# Fitting a helical minibinder to a surface of strands and helices

How can a small helical protein grip a surface where greasy side chains lie among histidines, charges and exposed backbone? It must cover the nonpolar patches while compensating the polar groups for the water they lose. That was the problem posed by our target, a CinA C-terminal domain-containing protein from Bacteroidota.

The target sequence: MEQKINECSKLIADKGLTIAFAESATAGWLCSEFALSEFSGSVLKGGIVCYDAALKESLLKVPHEIIERYIPESMEVTDELAKRLPALIPADICVGVTGLTTPGGSETQEKPVGTMFISITIRHELHHQRFNFSGDCESIIAQTIQATADMLTHILDTD

The starting binder, 84 residues long: SEAFLNLFSSFLSLFGKKLSEEDKKILLENSEKIDKDKEAYKELFRLNSEYEESGGDKEVKEKIKELFKKVAEKYGLERVIKYL

The two are predicted to dock like this:
């Protein structure tokens, strides 16, 4: 994980880009992994933790109607996090993450625990993926962090 | 990396299927070869995004299946085609 994040951060730095995070279920772990990179000083703008659904509205102005219609743990809400983050933290790359890391929330048969949504805005383009990870909460978060780095590397390598 | 494993296992989970621990290990052992196939990843990400945006379009699902099959065949991983 460390080496993959450092390589991803180097690629961002080499392209002269910056990155910011809006995190729900990963609760700041994604941003903190990027902070450990030797390139963090040049690429990392920061992040917010919008764990509670109301914070997505108050901090990022995600419309209440979208949260009501799609629920907080959804591709649609995750897309809104990534799209609206630049207004709060200007950055070239803005990442939004939601999902289900523990039982007792909004999980269903179609969205079980381990369902994670990752949305990335870069150059006015939206890239998003749904993943289904297995394991405990910590393992689901770790897999989400690695998947985010893989997505970023793929997007930037195909430029 | 775990990118192919994550995409494949996530796709299978939509249909109630899980990779065995043996098959997960085999995919991980071969991940470096697959990781270098930038065109395969570009198309996998595109089709998975299209599938989600369409609410589960059956034609897109079949394209994803065929792409996973082609990648598995290309890299000598035919044993995982049984899940598709």
């Amino acid at each position: 994980m460390e080496q993959k994040i450092n390589e991803c951060s180097k690629l961002i730095a080499d392209k002269g880009l910056t990155i910011a995070f809006a995190e729900s279920a990963t609760a700041g772990w994604l941003c903190s992994e990027f902070a450990l990179s030797e390139f963090s000083g040049s690429v990392l703008k920061g992040g917010i933790v919008c764990y509670d659904a109301a914070l997505k509205e108050s901090l990022l102005k995600v419309p209440h109607e979208i949260i009501e219609r799609y629920i907080p743990e959804s591709m649609e809400v995750t897309d809104e996090l990534a799209k609206r983050l630049p207004a709060l933290i200007p950055a070239d790359i803005c990442v939004g993450v939601t999902g289900l890391t523990t039982p007792g929330g909004s999980e269903t048969q179609e969205k079980p625990v381990g369902t994670m949504f990752i949305s990335i805005t870069i150059r006015h383009e939206l890239h998003h993926q749904r993943f289904n990870f297995s394991g405990d909460c910590e393992s689901i978060i770790a897999q989400t962090i690695q998947a985010t780095a893989d997505m970023l590397t793929h997007i930037l390598d195909t430029d | 990396s775990e990118a192919f494993l994550n995409l494949f296992s996530s796709f299978l989970s939509l249909f109630g299927k899980k990779l065995s621990e043996e098959d997960k290990k085999i995919l991980l052992e071969n991940s470096e070869k697959i990781d270098k196939d930038k065109e395969a990843y570009k198309e996998l990400f595109r089709l998975n995004s299209e599938y989600e945006e369409s609410g589960g379009d059956k034609e897109v699902k079949e394209k994803i299946k065929e792409l996973f099959k082609k990648v598995a065949e290309k890299y000598g991983l035919e044993r995982v085609i049984k899940y598709l």

All structures and binding outcomes here were predicted by computation, and none was measured. Each round mutated the best design so far, which I'll call the baseline.

## 1. Ser1Gln + Lys42Arg

The binder's N-terminal Ser1 grazed target Lys4 and Asp150, while Lys42, on helix 3, brushed target His154. Mutating both seemed to hurt predicted binding badly. No reliable pose emerged, and such faint contacts did not explain why.

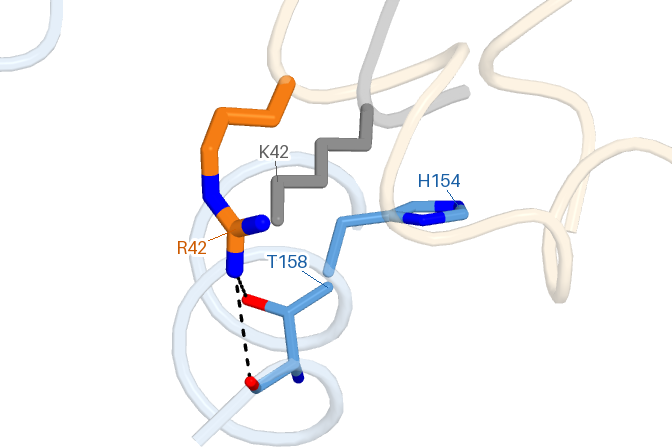
Lys42Arg near target His154 and Thr158, with the old side chain gray, the new one orange and target residues blue. These views use one predicted model apiece and draw its polar contacts as dashes; the discussion ignores those that don't recur across predictions.

## 2. Phe45Ser

Phe45, on binder helix 3, rested against target Gln129, Met151 and His154, its backbone hydrogen-bonded to Gln129. Due to Phe45Ser, the modelled interaction was severely undermined. The binder found no convincing position, probably because little serine could not cover the ring's patch.

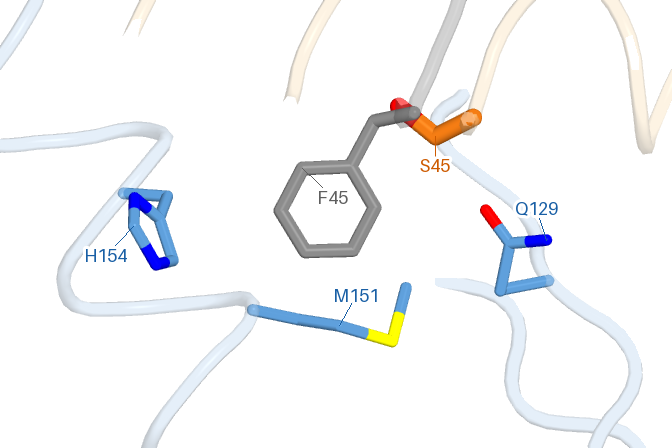
Phe45Ser with target Gln129, Met151 and His154.

## 3. Ser10Leu

On binder helix 1, Ser10 lay against target Phe131 and Asn132 and hydrogen-bonded to the latter's backbone. Under Ser10Leu, predicted binding was far worse, with no dependable pose. Leucine lacks the hydroxyl and may also have crowded the strand.

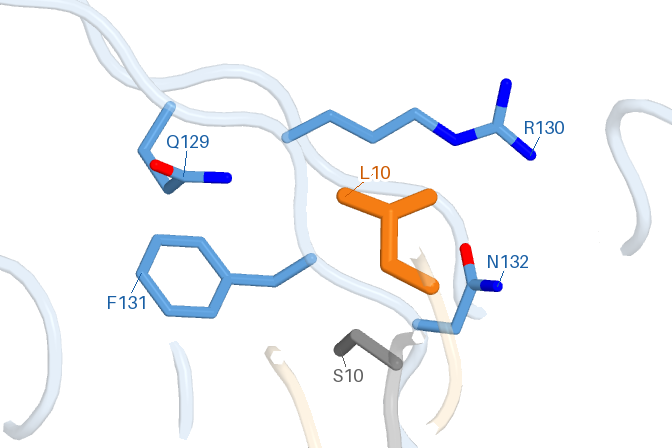
Ser10Leu with target Gln129, Arg130, Phe131 and Asn132.

## 4. Phe45Thr

Next, threonine replaced the binder ring that covered target Gln129, Met151 and His154. This appeared to damage computed binding greatly, leaving the placement uncertain. Having one more methyl than serine was presumably no substitute for a broad aromatic face.

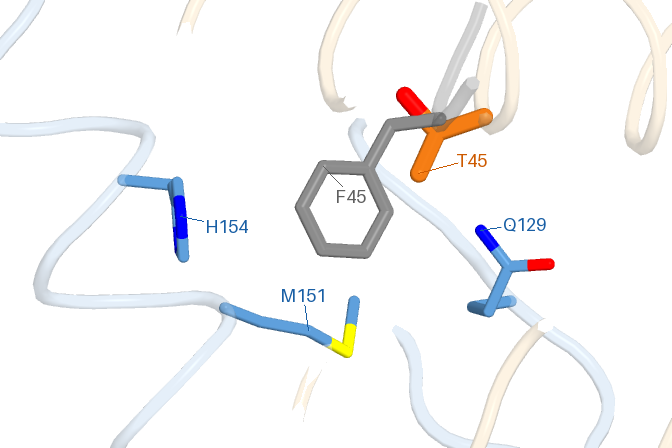
Phe45Thr with target Gln129, Met151 and His154.

## 5. Ser49Asn

Ser49, on binder helix 3, hydrogen-bonded to target His128. With Ser49Asn, the predicted interaction was sharply weakened, and no trustworthy complex formed. Asparagine can hydrogen-bond too, so the trouble may have been its size or geometry.

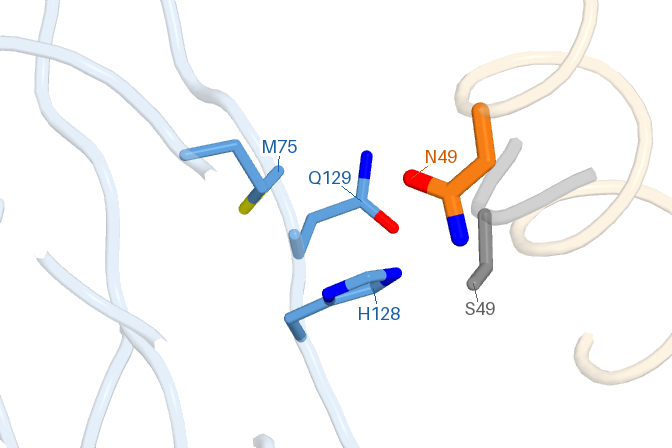
Ser49Asn with target Met75, His128 and Gln129.

## 6. Lys42Arg + Phe45Tyr

Still in the starting binder, Lys42 skimmed target His154, and Phe45 covered Gln129, Met151 and His154. Under these two mutations, predicted binding was far better, and both entered the baseline.

Tyr45 kept the ring's partners and the backbone hydrogen bond, while Arg42 just reached target Thr158. A ring with a hydroxyl might suit this partly polar patch, but the contacts neither explained the gain nor assigned the credit.

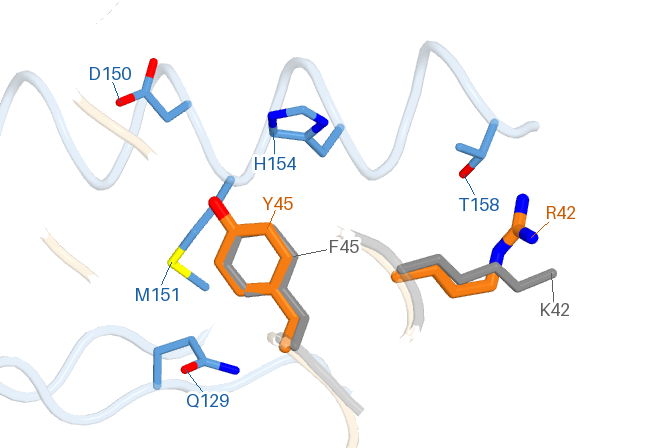
Lys42Arg + Phe45Tyr with target Gln129, Asp150, Met151, His154 and Thr158.

## 7. Asn6His

Asn6, on binder helix 1, leaned on target Phe131 and Phe133. Asn6His seemed to help predicted binding and was carried forward. Histidine kept both partners and added target Gln143. Its polar ring plausibly fitted this aromatic patch better than a small amide did.

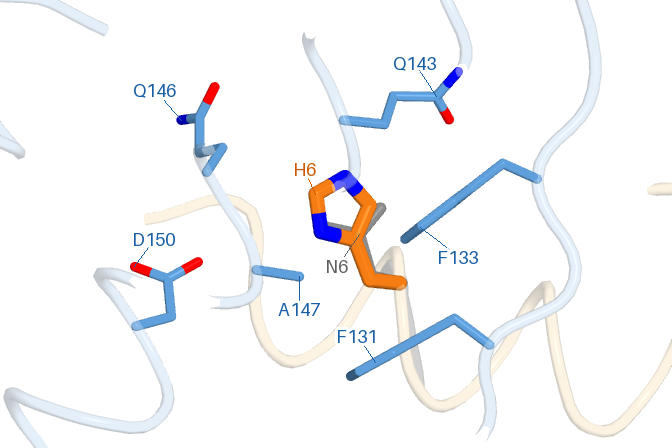
Asn6His with target Phe131, Phe133, Gln143, Gln146, Ala147 and Asp150.

## 8. Ser49Asn + Glu52Leu

On binder helix 3, Ser49 hydrogen-bonded to target His128, while Glu52 lay against Met75 and formed a salt bridge with Arg130. Due to the double mutation, the computed interaction was badly undermined.

Asn49 touched His128 without the hydrogen bond, and Leu52 hardly reached the target. The binder's Tyr45 also lost target Gln129, and Ala3 lost its backbone bond to target Asp150. Since Ser49Asn had been harmful alone, leucine's share remained unknown.

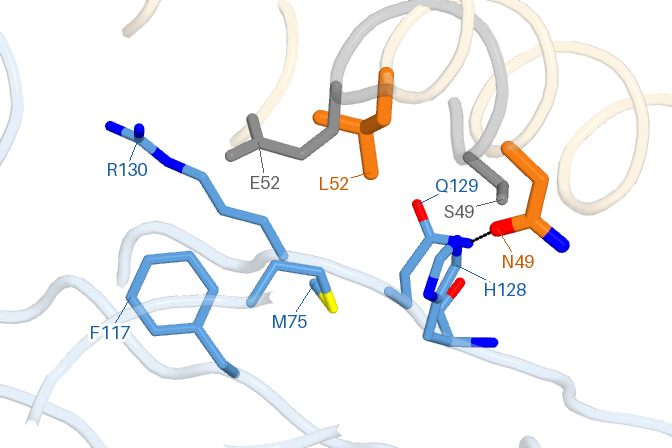
Ser49Asn + Glu52Leu with target Met75, Phe117, His128, Gln129 and Arg130.

## 9. Leu14Glu

Leu14, on binder helix 1, only grazed target Arg130 and Asn132. Leu14Glu seemed to hurt modelled binding greatly. Glutamate merely brushed Asn132, and the binder lost its Glu52 salt bridge and Ala3 backbone bond. Perhaps the new charge disturbed the packing that positioned the helices.

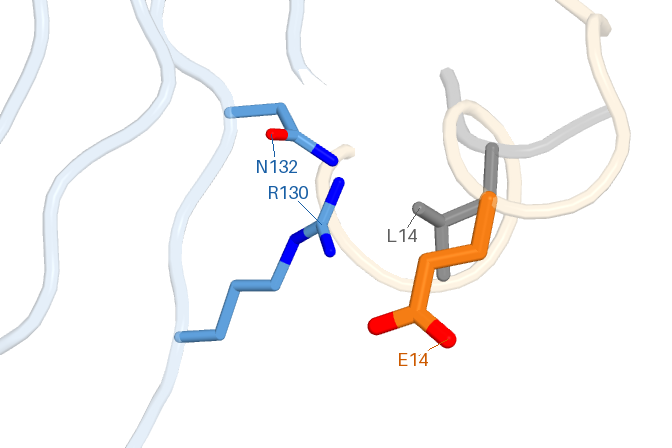
Leu14Glu with target Arg130 and Asn132.

## 10. Ser10Arg + Ser13Thr

On binder helix 1, Ser10 held the backbone of target Asn132, a residue Ser13 scarcely touched. With both mutated, predicted binding was far worse, and no credible pose remained. Bulk at position 10 was again a suspect, though Ser13Thr could have contributed.

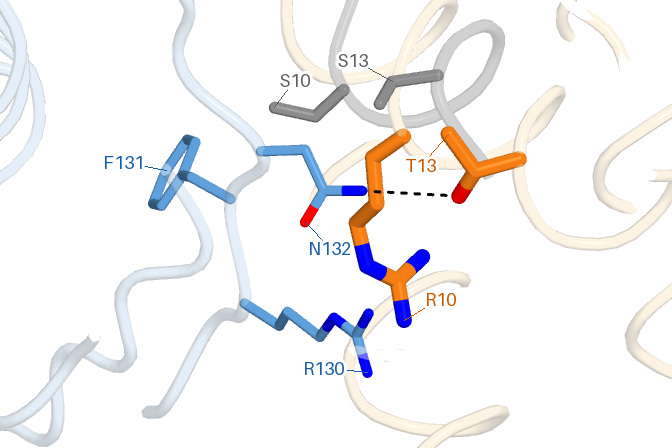
Ser10Arg + Ser13Thr with target Arg130, Phe131 and Asn132.

## 11. Tyr41Ile

Tyr41, on binder helix 3, rested against target His154. Due to Tyr41Ile, the predicted interaction was reinforced, and this became the baseline.

Isoleucine kept that contact, but the binder's N-terminal region rearranged its grip. Ser1 and the Glu2 backbone gained hydrogen bonds to target Asp150, Ala3 stopped packing there, and His6 exchanged target Gln143 for Ala147. The smaller side chain may have let the binder settle differently.

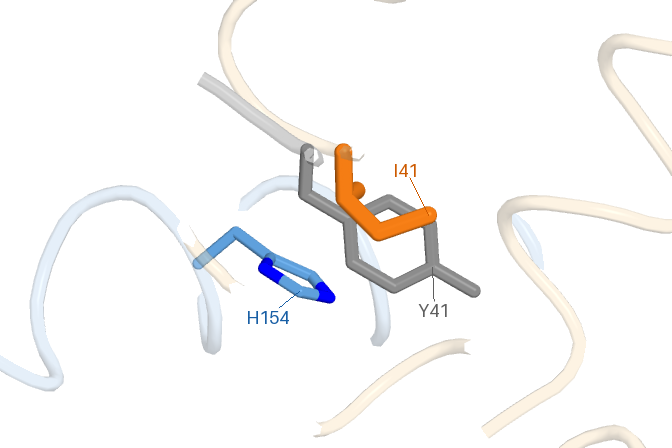
Tyr41Ile with target His154.

## 12. Arg42Lys

By now, the binder's Arg42 hydrogen-bonded to the backbones of target His154 and Asp157. Under Arg42Lys, predicted binding was essentially unaffected, and the baseline kept arginine.

Lysine made no lasting contact, so those bonds appeared dispensable. That pointed toward Phe45Tyr as the source of the gain in round 6, although the background had since changed.

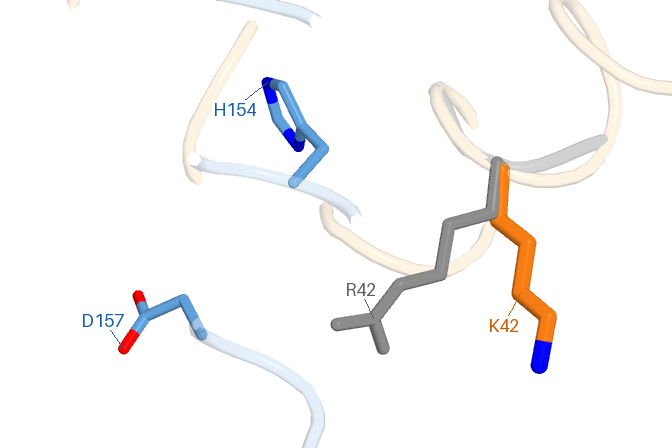
Arg42Lys with target His154 and Asp157.

## 13. Tyr45Leu + Ser49Tyr

The binder's Tyr45 covered target Gln129, Met151 and His154, and Ser49 now nestled against His128. This pair of mutations seemed very harmful to predicted binding, giving no reliable placement. Removing the ring at 45, forcing one in at 49, or both could have spoiled the fit.

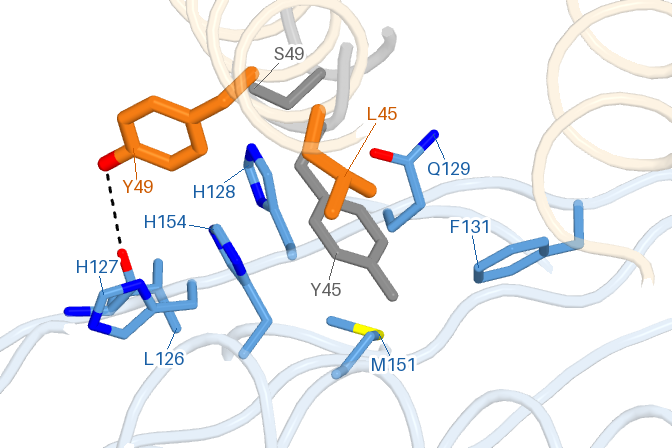
Tyr45Leu + Ser49Tyr with target residues including His128, Gln129, Met151 and His154.

## 14. Ser1Pro + Glu53Lys

The binder's Ser1 hydrogen-bonded to target Asp150, and Glu53, on helix 3, to target His128. Owing to these mutations, the modelled interaction was greatly weakened.

Both bonds vanished, although Lys53 still touched His128. Binder Asn48 also lost its bonds to target Gln129 and Arg130, and new contacts from Ala3, Ser13 and Ser49 apparently could not compensate. Proline lacks a hydroxyl and lysine reverses the charge, so either could have been responsible.

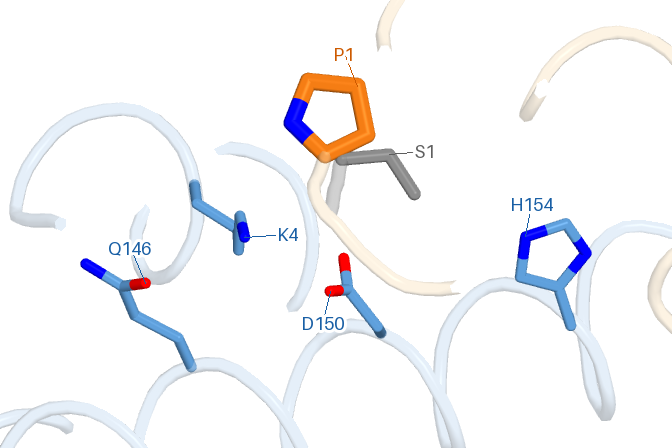
Ser1Pro with target Lys4, Gln146, Asp150 and His154.

## 15. Lys38Arg + Glu52Gln

On binder helix 3, Lys38 formed a salt bridge with target Asp157, and Glu52 with target Arg130. Under this pair, predicted binding was about the same, and the baseline stood.

Arg38 preserved its bridge, while Gln52 lost the charge pairing but still lay against target Met75 and Arg130. Packing may have mattered more than charge at 52, unless the two mutations offset each other.

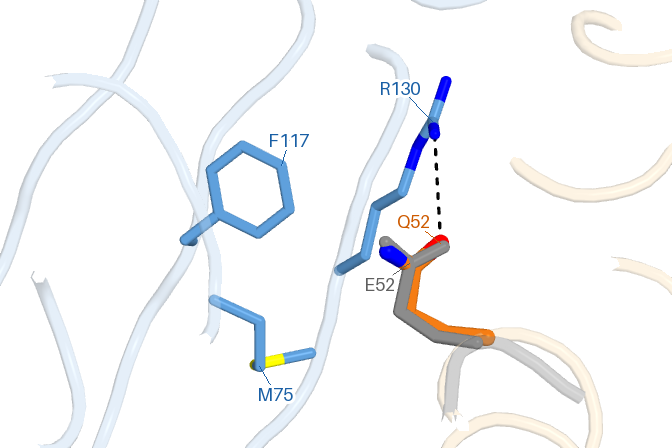
Glu52Gln with target Met75, Phe117 and Arg130.

## What this target wanted

The best design carried Asn6His + Tyr41Ile + Lys42Arg + Phe45Tyr. It had a confidently modelled interface and was predicted to bind far better than the start.

Its sequence: SEAFLHLFSSFLSLFGKKLSEEDKKILLENSEKIDKDKEAIRELYRLNSEYEESGGDKEVKEKIKELFKKVAEKYGLERVIKYL

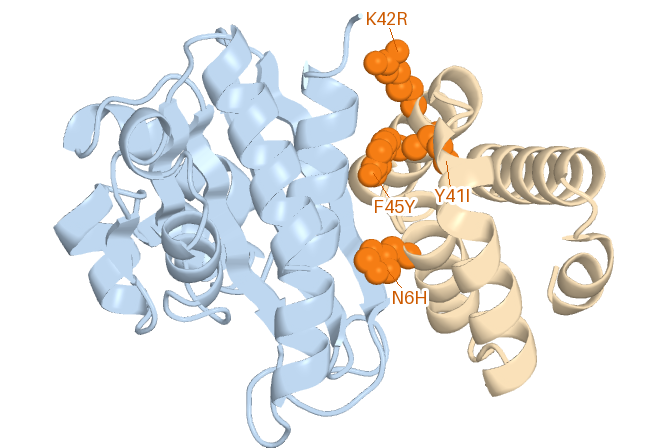
The final complex, with the target pale blue, the binder pale orange and the mutated side chains as orange spheres.

On binder helix 3, the predictions favored an aromatic ring at 45, probably best as tyrosine, over target Gln129, Met151 and His154. They preferred isoleucine to tyrosine at 41, and a small serine at 49 beside target His128. Position 42 accepted either lysine or arginine.

On helix 1, they favored histidine at 6 against target Phe131 and Phe133, serine at 10 bonded to the target's backbone, and leucine over glutamate at 14. The case for binder Ser1, Glu53, a positive charge at 38 and a long polar side chain at 52 was less certain, since these changed only in pairs.

Above all, the predictions argued against shrinking position 45, enlarging 10 or 49, and putting a negative charge at 14.